# Shaping a minibinder against YbeY

The target was YbeY from Myxococcales, an endoribonuclease whose family helps ribosomal RNA mature.

Target sequence: MTPRIDLAVERTGVLTPARVRALARRVRKAARAMGCIPEEIDGIELRIVDDPRMQELKAAHLGVAEATDVLAFPAGDALPGEEAPGLGEVVLNRDAVARQAVRPGPDGWLDEATSLAIHGVAHLMGHDHHPRQAARRMLACERRGSRAVGLPCVRPYGGQ

Starting binder, 81 residues: MTEEERKKVIRFREALLKELEKDPEYKAFYEKVKAIAKKENFSFKAYTMLHRLVKALKEQGKINPTDEEFRLGLRVWARLQ

Computed backbone of the complex, before any changes:
């Protein structure tokens, strides 16, 4: 996959091509450990946006003007006569990643971005954190992805 | 919701359903979308599938919602599921 960077984020120059490539490598590796096959991994779209754009996306989708850290949009079935659409899209909020990172600097940002992307990929695979049994399966899936890329064992983000 | 917004949602829904009656494959896809939405308490998957369906019909020239009608129609649809 090649992450898509919104123009407003790209114009800041803060997110270097090397960091984008590193994120993509880690997300691909994690997705494989989570059970995605190569075709599914190629069908994951990763998009990086800022607070204003995330607020717009959430307002348009859910009617709530709130900037969140990650959104996942599973593609679902192909339309009649179309090729398979892939798994879907994960949208990361660059600003939220920076605020939530445990360590400052590029490595801290990369770890947090990777953790949120793993959460998003689990949603694209059809996992849900409701009910309790589904939440346990989702957490196990996320832990497999995190371990594969050297991240600590994951606990649920946000509402937990 | 204003009366003007309600009228836009109704126009969107009527145009969509009228066109789906003409195309059994798209109608079957729409029924699958509804089934997913009912099985899952609010579903990003169902929303995304519906968005793709409406976009395809618009690109084919079969329906012609304005951007606001499209946005409001999808949002109300999602809330009603």
């Amino acid at each position: 996959m090649t992450p898509r960077i919104d123009l407003a984020v790209e114009r800041t120059g803060v997110l270097t091509p090397a960091r984008v490539r590193a994120l993509a490598r880690r997300v691909r590796k994690a997705a494989r450990a989570m059970g995605c096959i190569p075709e599914e991994i190629d069908g994951i779209e990763l998009r990086i946006v800022d607070d204003p754009r995330m607020q717009e996306l959430k307002a348009a989708h859910l009617g709530v003007a709130e900037a969140t850290d990650v959104l996942a949009f599973p593609a679902g079935d192909a339309l009649p006569g179309e090729e398979a659409p892939g798994l879907g899209e994960v949208v990361l909020n660059r600003d939220a990643v920076a605020r939530q990172a445990v360590r400052p600097g590029p490595d801290g940002w990369l770890d947090e971005a990777t953790s949120l992307a793993i959460h998003g990929v689990a949603h694209l695979m059809g996992h849900d954190h409701h009910p309790r049994q589904a939440a346990r399966r989702m957490l196990a899936c996320e832990r497999r992805g995190s371990r594969a890329v050297g991240l600590p064992c994951v606990r649920p983000y946000g509402g937990q | 919701m204003t009366e003007e917004e309600r009228k836009k949602v109704i126009r969107f829904r009527e145009a969509l359903l009228k066109e789906l009656e003409k195309d059994p494959e798209y109608k079957a896809f729409y029924e699958k979308v509804k089934a997913i939405a009912k099985k899952e308490n609010f579903s990003f998957k169902a929303y995304t599938m519906l968005h793709r369906l409406v976009k395809a019909l618009k690109e084919q020239g079969k329906i012609n919602p304005t951007d606001e009608e499209f946005r409001l129609g999808l949002r109300v649809w999602a809330r009603l599921q």

The site combined a target helix around His61, a strand through Phe73, and a loop including Asp77, Leu79, Pro80 and Glu82. Every structure and outcome here was a computer prediction, with no assay behind it. A script chose edits to the binder, and each candidate was built from, and compared with, the best design so far.

## 1. Positions 42 and 49

Phe42 to Val with Met49 to Trp ranked far worse. Phe42 had rested on target His61 and Leu62, and Met49 on target Gly76 and Asp77. The model could not place this candidate confidently; perhaps tryptophan fitted poorly against the loop.

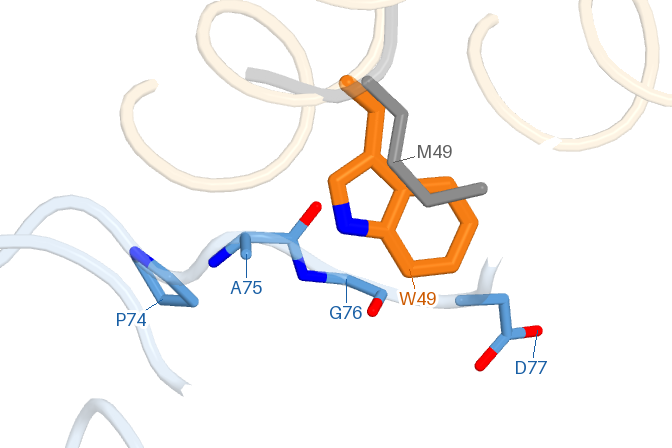
Met49 to Trp near target Gly76 and Asp77, with the old side chain gray, the new orange and target residues blue. Here and below, any dashes link polar atoms that lie close in one sampled model; some don't hold up in repeat predictions, and the text doesn't count them.

## 2. Positions 26 and 29

With Tyr26 to Glu and Phe29 to Lys, predicted binding was much weaker. Both rings had covered target Pro80, and Phe29 also met target Asp77 and Leu79. No reliable complex emerged, plausibly because charged groups suited this greasy patch poorly.

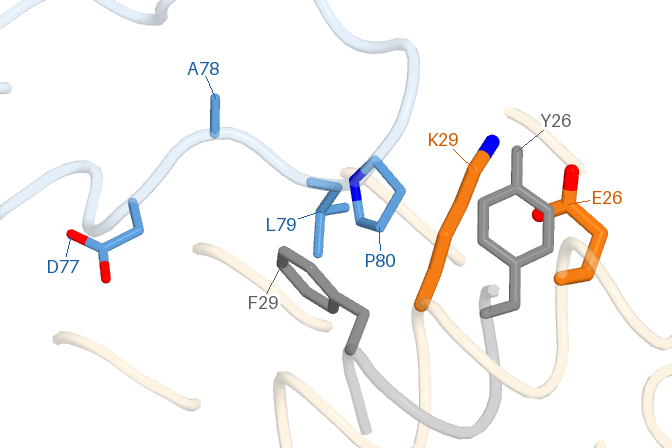
Phe29 to Lys and Tyr26 to Glu beside target Leu79 and Pro80.

## 3. Positions 44 and 78

Phe44 to Ala and Ala78 to Met scored above the starting design. Position 44 traded target Leu62 for Phe73, which binder Tyr47 now reached too, while Met78 grazed target His61. Removing a ring may have let the helix settle closer, though neither edit was isolated. Both were carried forward.

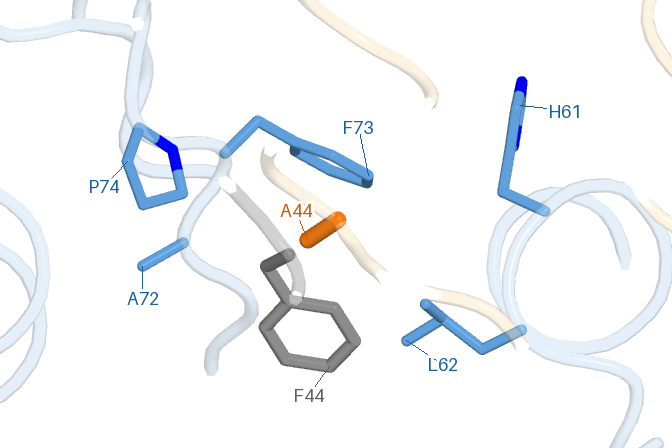
Phe44 to Ala near target Leu62 and Phe73.

## 4. Positions 51 and 70

His51 to Thr and Phe70 to Gln left the ranking about level. Neither position held a steady target contact before or after, which probably explained the indifference. The edits were not kept.

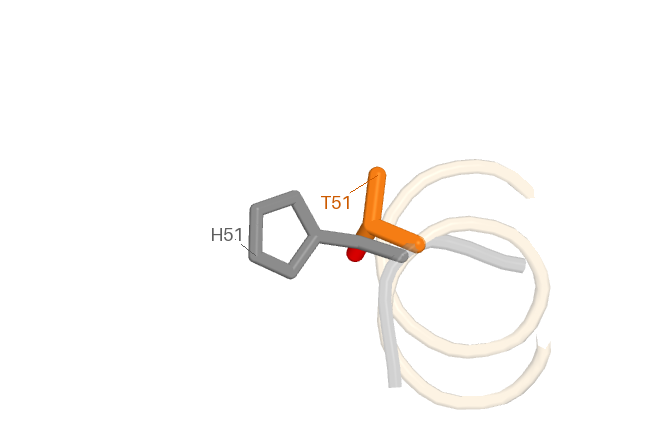
His51 to Thr, with no target residue near enough to draw.

## 5. Positions 29, 45, 52 and 75

Phe29 to Trp, Lys45 to Met, Arg52 to Ile and Arg75 to Tyr made binding far less likely, by the model. Arg52 had hydrogen-bonded to the target backbone at Ala75 and Asp77 and formed a salt bridge with target Glu82. Isoleucine could do neither, but with several edits and an uncertain pose, blame stayed shared.

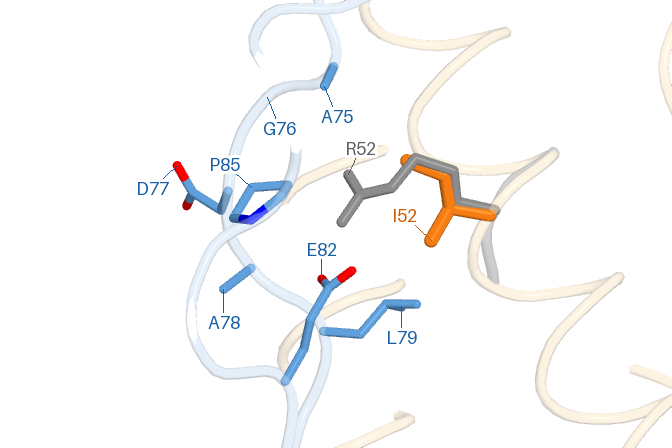
Arg52 to Ile, laid onto the earlier pose, near target Ala75, Asp77 and Glu82.

## 6. Positions 35, 44, 47 and 49

Ala35 to Glu, Ala44 to Phe, Tyr47 to Phe and Met49 to Ala scored far below the best design so far. The edits restored bulk beside target Phe73, removed the hydroxyl that bonded to target His61, and shortened a side chain lying on the target loop. No dependable pose remained to show which mattered.

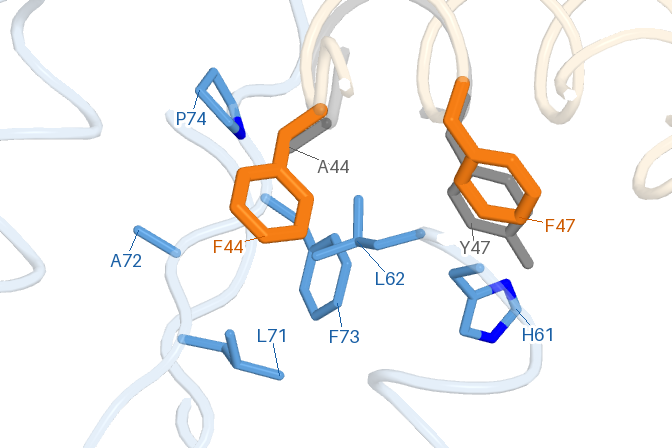
Ala44 to Phe and Tyr47 to Phe near target His61 and Phe73.

## 7. Positions 32 and 52

Lys32 to Arg with Arg52 to Met was expected to hurt badly. The binding arrangement became uncertain. Position 32 kept the positive charge that had paired with target Asp77, so the likelier cause was methionine's inability to replace Arg52's polar bonds.

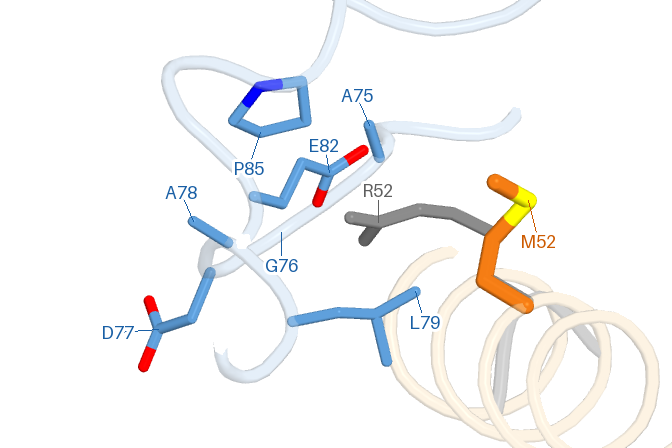
Arg52 to Met, overlaid on the earlier pose, near target Asp77 and Glu82.

## 8. Positions 42 and 47

Phe42 to Gly and Tyr47 to Phe scored about the same as the best design so far. Position 42 let go of target Leu62 and Gly63. Phe47 lost the hydrogen bond but still lay against target His61 and Phe73, and binder Asn41 gained a bond to target Asp128. Ring 42 and hydroxyl 47 seemed dispensable, though the edits were not kept.

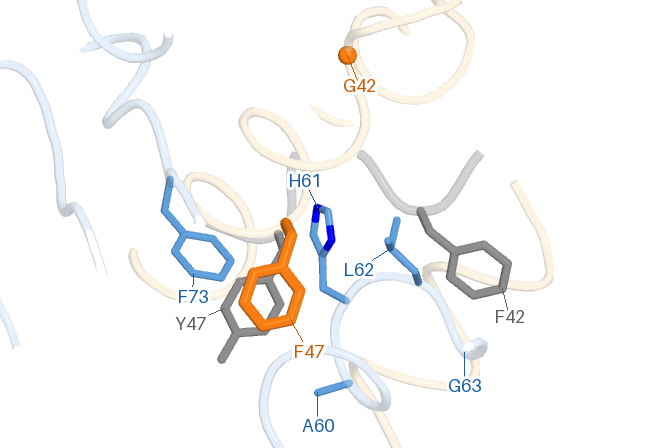
Tyr47 to Phe and Phe42 to Gly around target His61, Leu62 and Phe73.

## 9. Positions 26 and 52

Tyr26 to Ile with Arg52 to Lys ranked much worse. Ile26 still met target Pro80. Lys52 kept the links to target Glu82 and the Asp77 backbone but lost the bond to target Ala75. Arginine's forked tip may span backbone groups that lysine cannot, although losing ring 26 could also have contributed.

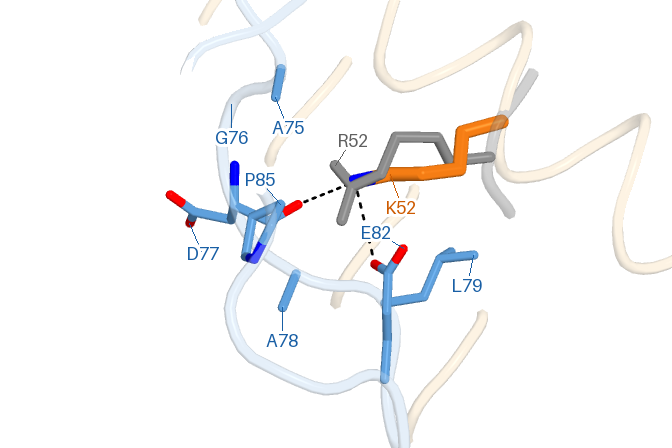
Arg52 to Lys near target Ala75, Asp77 and Glu82.

## 10. Positions 49 and 75

After Met49 to Tyr and Arg75 to Met, predicted binding was far weaker. No convincing pose was found. Arg75 had only brushed target Ala60, so suspicion fell on position 49, where flexible methionine may have followed target Gly76 and Asp77 better than a ring could.

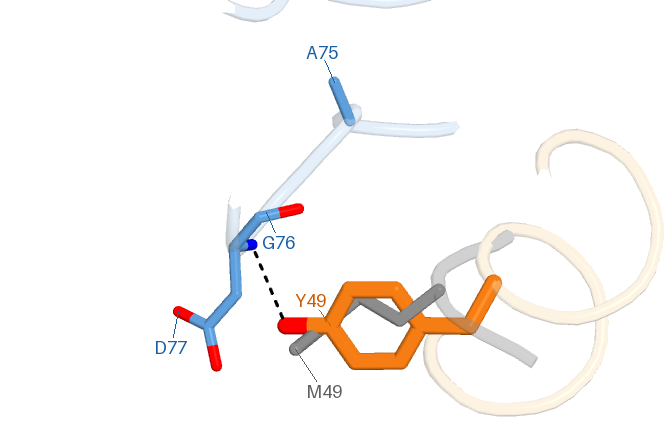
Met49 to Tyr beside target Gly76 and Asp77.

## 11. Positions 25 and 32

Glu25 to Leu and Lys32 to Glu ranked worse. Leu25 preserved the contact with target Pro80, but position 32 now faced target Asp77 with a like charge instead of a salt bridge. Repulsion may have loosened the loop: binder Lys45 lost target Pro74, and Met49 lost target Asp77.

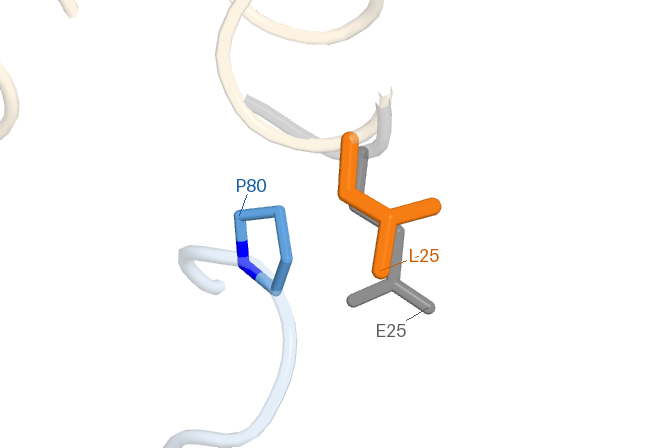
Glu25 to Leu beside target Pro80.

## 12. Positions 26, 48, 50 and 75

Tyr26 to Phe, Thr48 to Gly, Leu50 to Met and Arg75 to Ile were together expected to help. Phe26 stayed on target Pro80, Gly48 only skimmed the surface around target Pro74, and Met50 made no steady contact. Ile75 nestled against target Glu56, Leu57 and Ala60, where arginine had merely grazed Ala60.

Binder Lys55 also gained a salt bridge to target Glu45, and binder Arg71 reached target Arg53. A closer fit along the target helix was a plausible reason, and all four edits were kept.

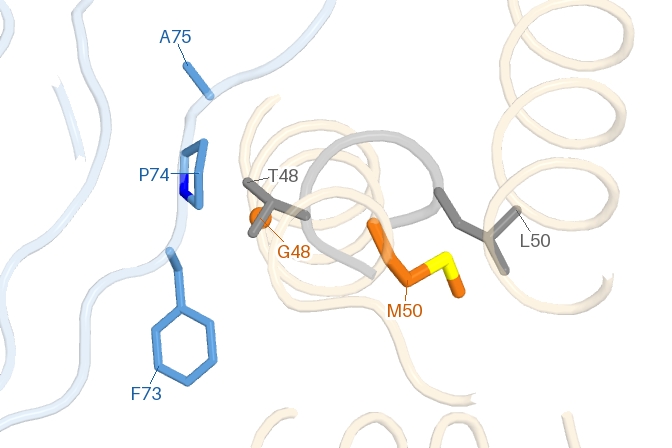
Thr48 to Gly and Leu50 to Met near target Phe73, Pro74 and Ala75.

## 13. Positions 71 and 79

Arg71 to Leu and Arg79 to Met scored far below the best design so far. Their respective contacts with target Arg53 and Ala60 survived, but the salt bridge from position 71 to target Glu56 vanished, and binder Phe42 left target Leu62. That bridge may have outweighed the like charge of nearby target Arg53.

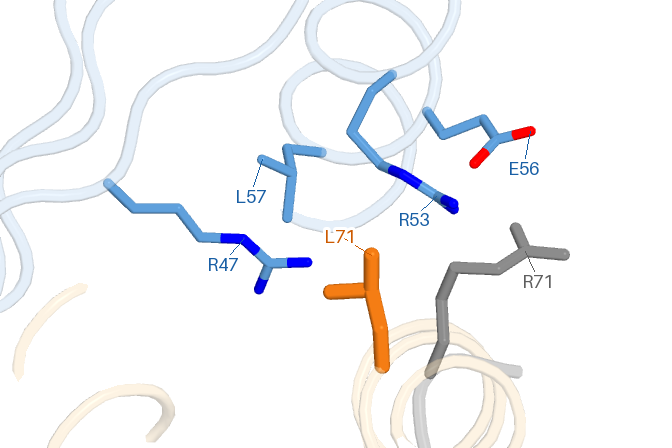
Arg71 to Leu near target Arg53 and Glu56.

## 14. Positions 26, 47, 48 and 78

With Phe26 to Leu, Tyr47 to Leu, Gly48 to Ala and Met78 to Ala, the candidate was much less likely to bind, by the model. The edits shrank side chains on target Pro80, Leu57, Phe73 and Ala60, and added a methyl near target Pro74. Lost packing or crowding could explain it, but the pose was too doubtful to tell.

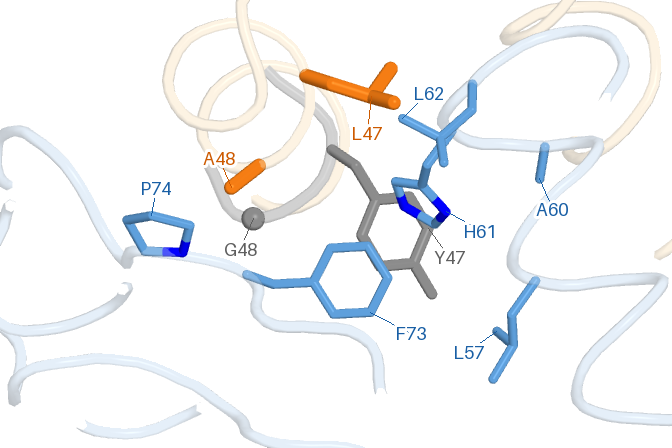
Tyr47 to Leu and Gly48 to Ala near target Leu57, Phe73 and Pro74.

## 15. Positions 42 and 45

Phe42 to Gly with Lys45 to Thr ranked better. Gly42 gave up target His61 and Leu62, while binder Ser43 gained a hydrogen bond to His61. Thr45 lightly touched target Pro74 and Gly76. Smaller residues may have let the helix reseat, although Gly42 had brought no net gain in candidate 8. Both edits were carried forward.

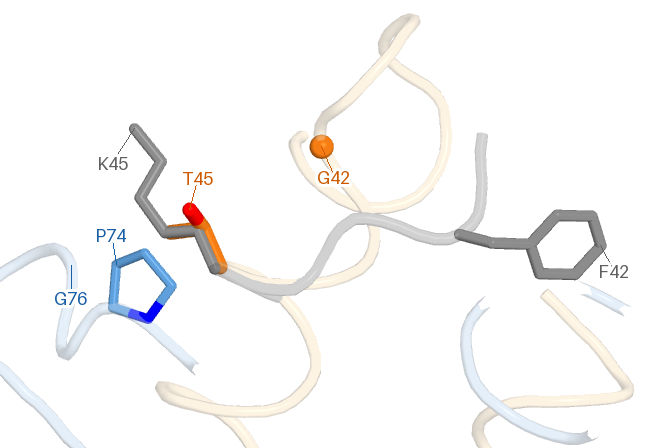
Phe42 to Gly and Lys45 to Thr near target Pro74 and Gly76, with the old binder laid onto the new pose.

## 16. Positions 49, 51, 55 and 75

Met49 to Leu, His51 to Asp, Lys55 to Trp and Ile75 to Ser made predicted binding far weaker. The model found no trustworthy placement. Possible causes included losing the charge paired with target Glu45, putting polar serine against the target helix, and replacing Met49 again.

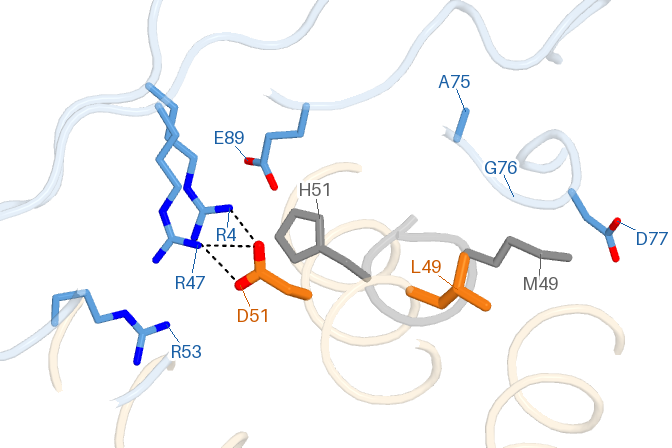
Met49 to Leu and His51 to Asp near target Arg47, Gly76 and Asp77.

## 17. Positions 45, 52, 55 and 71

Thr45 to Tyr, Arg52 to Met, Lys55 to Asp and Arg71 to His ranked far worse. The edits removed the positive partners of target Glu82, Glu45 and Glu56 at once, which may explain why no clear pose formed.

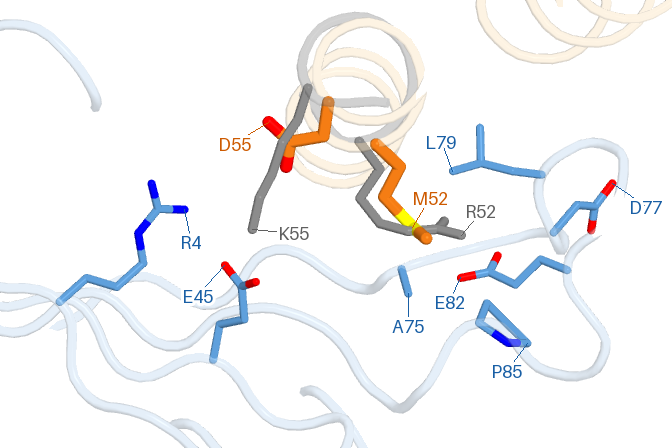
Arg52 to Met and Lys55 to Asp, set on the earlier pose, near target Glu82 and Glu45.

## What this target wants

The best design overall was candidate 15, which also carried the edits of candidates 3 and 12. It ranked far better than the start, with a confidently predicted interface.

Final sequence: MTEEERKKVIRFREALLKELEKDPEFKAFYEKVKAIAKKENGSATAYGMMHRLVKALKEQGKINPTDEEFRLGLIVWMRLQ

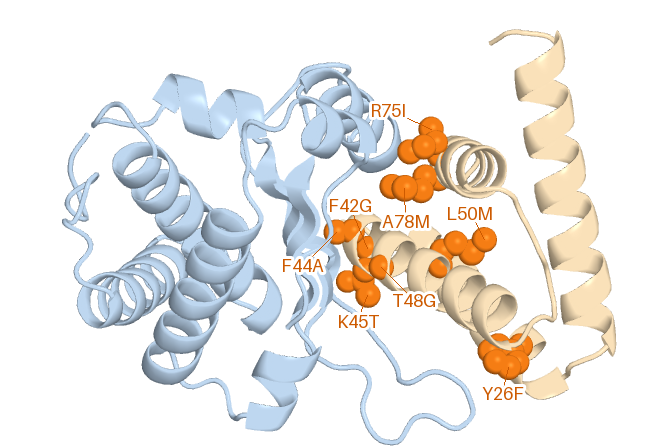
The final complex, with the target pale blue, the binder pale orange and side chains that differ from the start as orange spheres.

Along the target loop, the predictions favored binder arginine at 52, bonding to backbone and Glu82, methionine at 49, and aromatic rings at 26 and 29 over Pro80. Toward the target helix and strand, they favored a ring at binder position 47, nonpolar Ile75 and Met78, and small residues at 42, 44, 45 and 48, with Ser43 bonding to target His61. Positive binder residues at 32, 55 and 71 matched target Asp77, Glu45 and Glu56.

Because edits always came in groups, these preferences remained inferences. The predictions argued against replacing binder Arg52 or Met49, putting charges at 26 and 29, and removing or reversing the charges that faced the target's acids.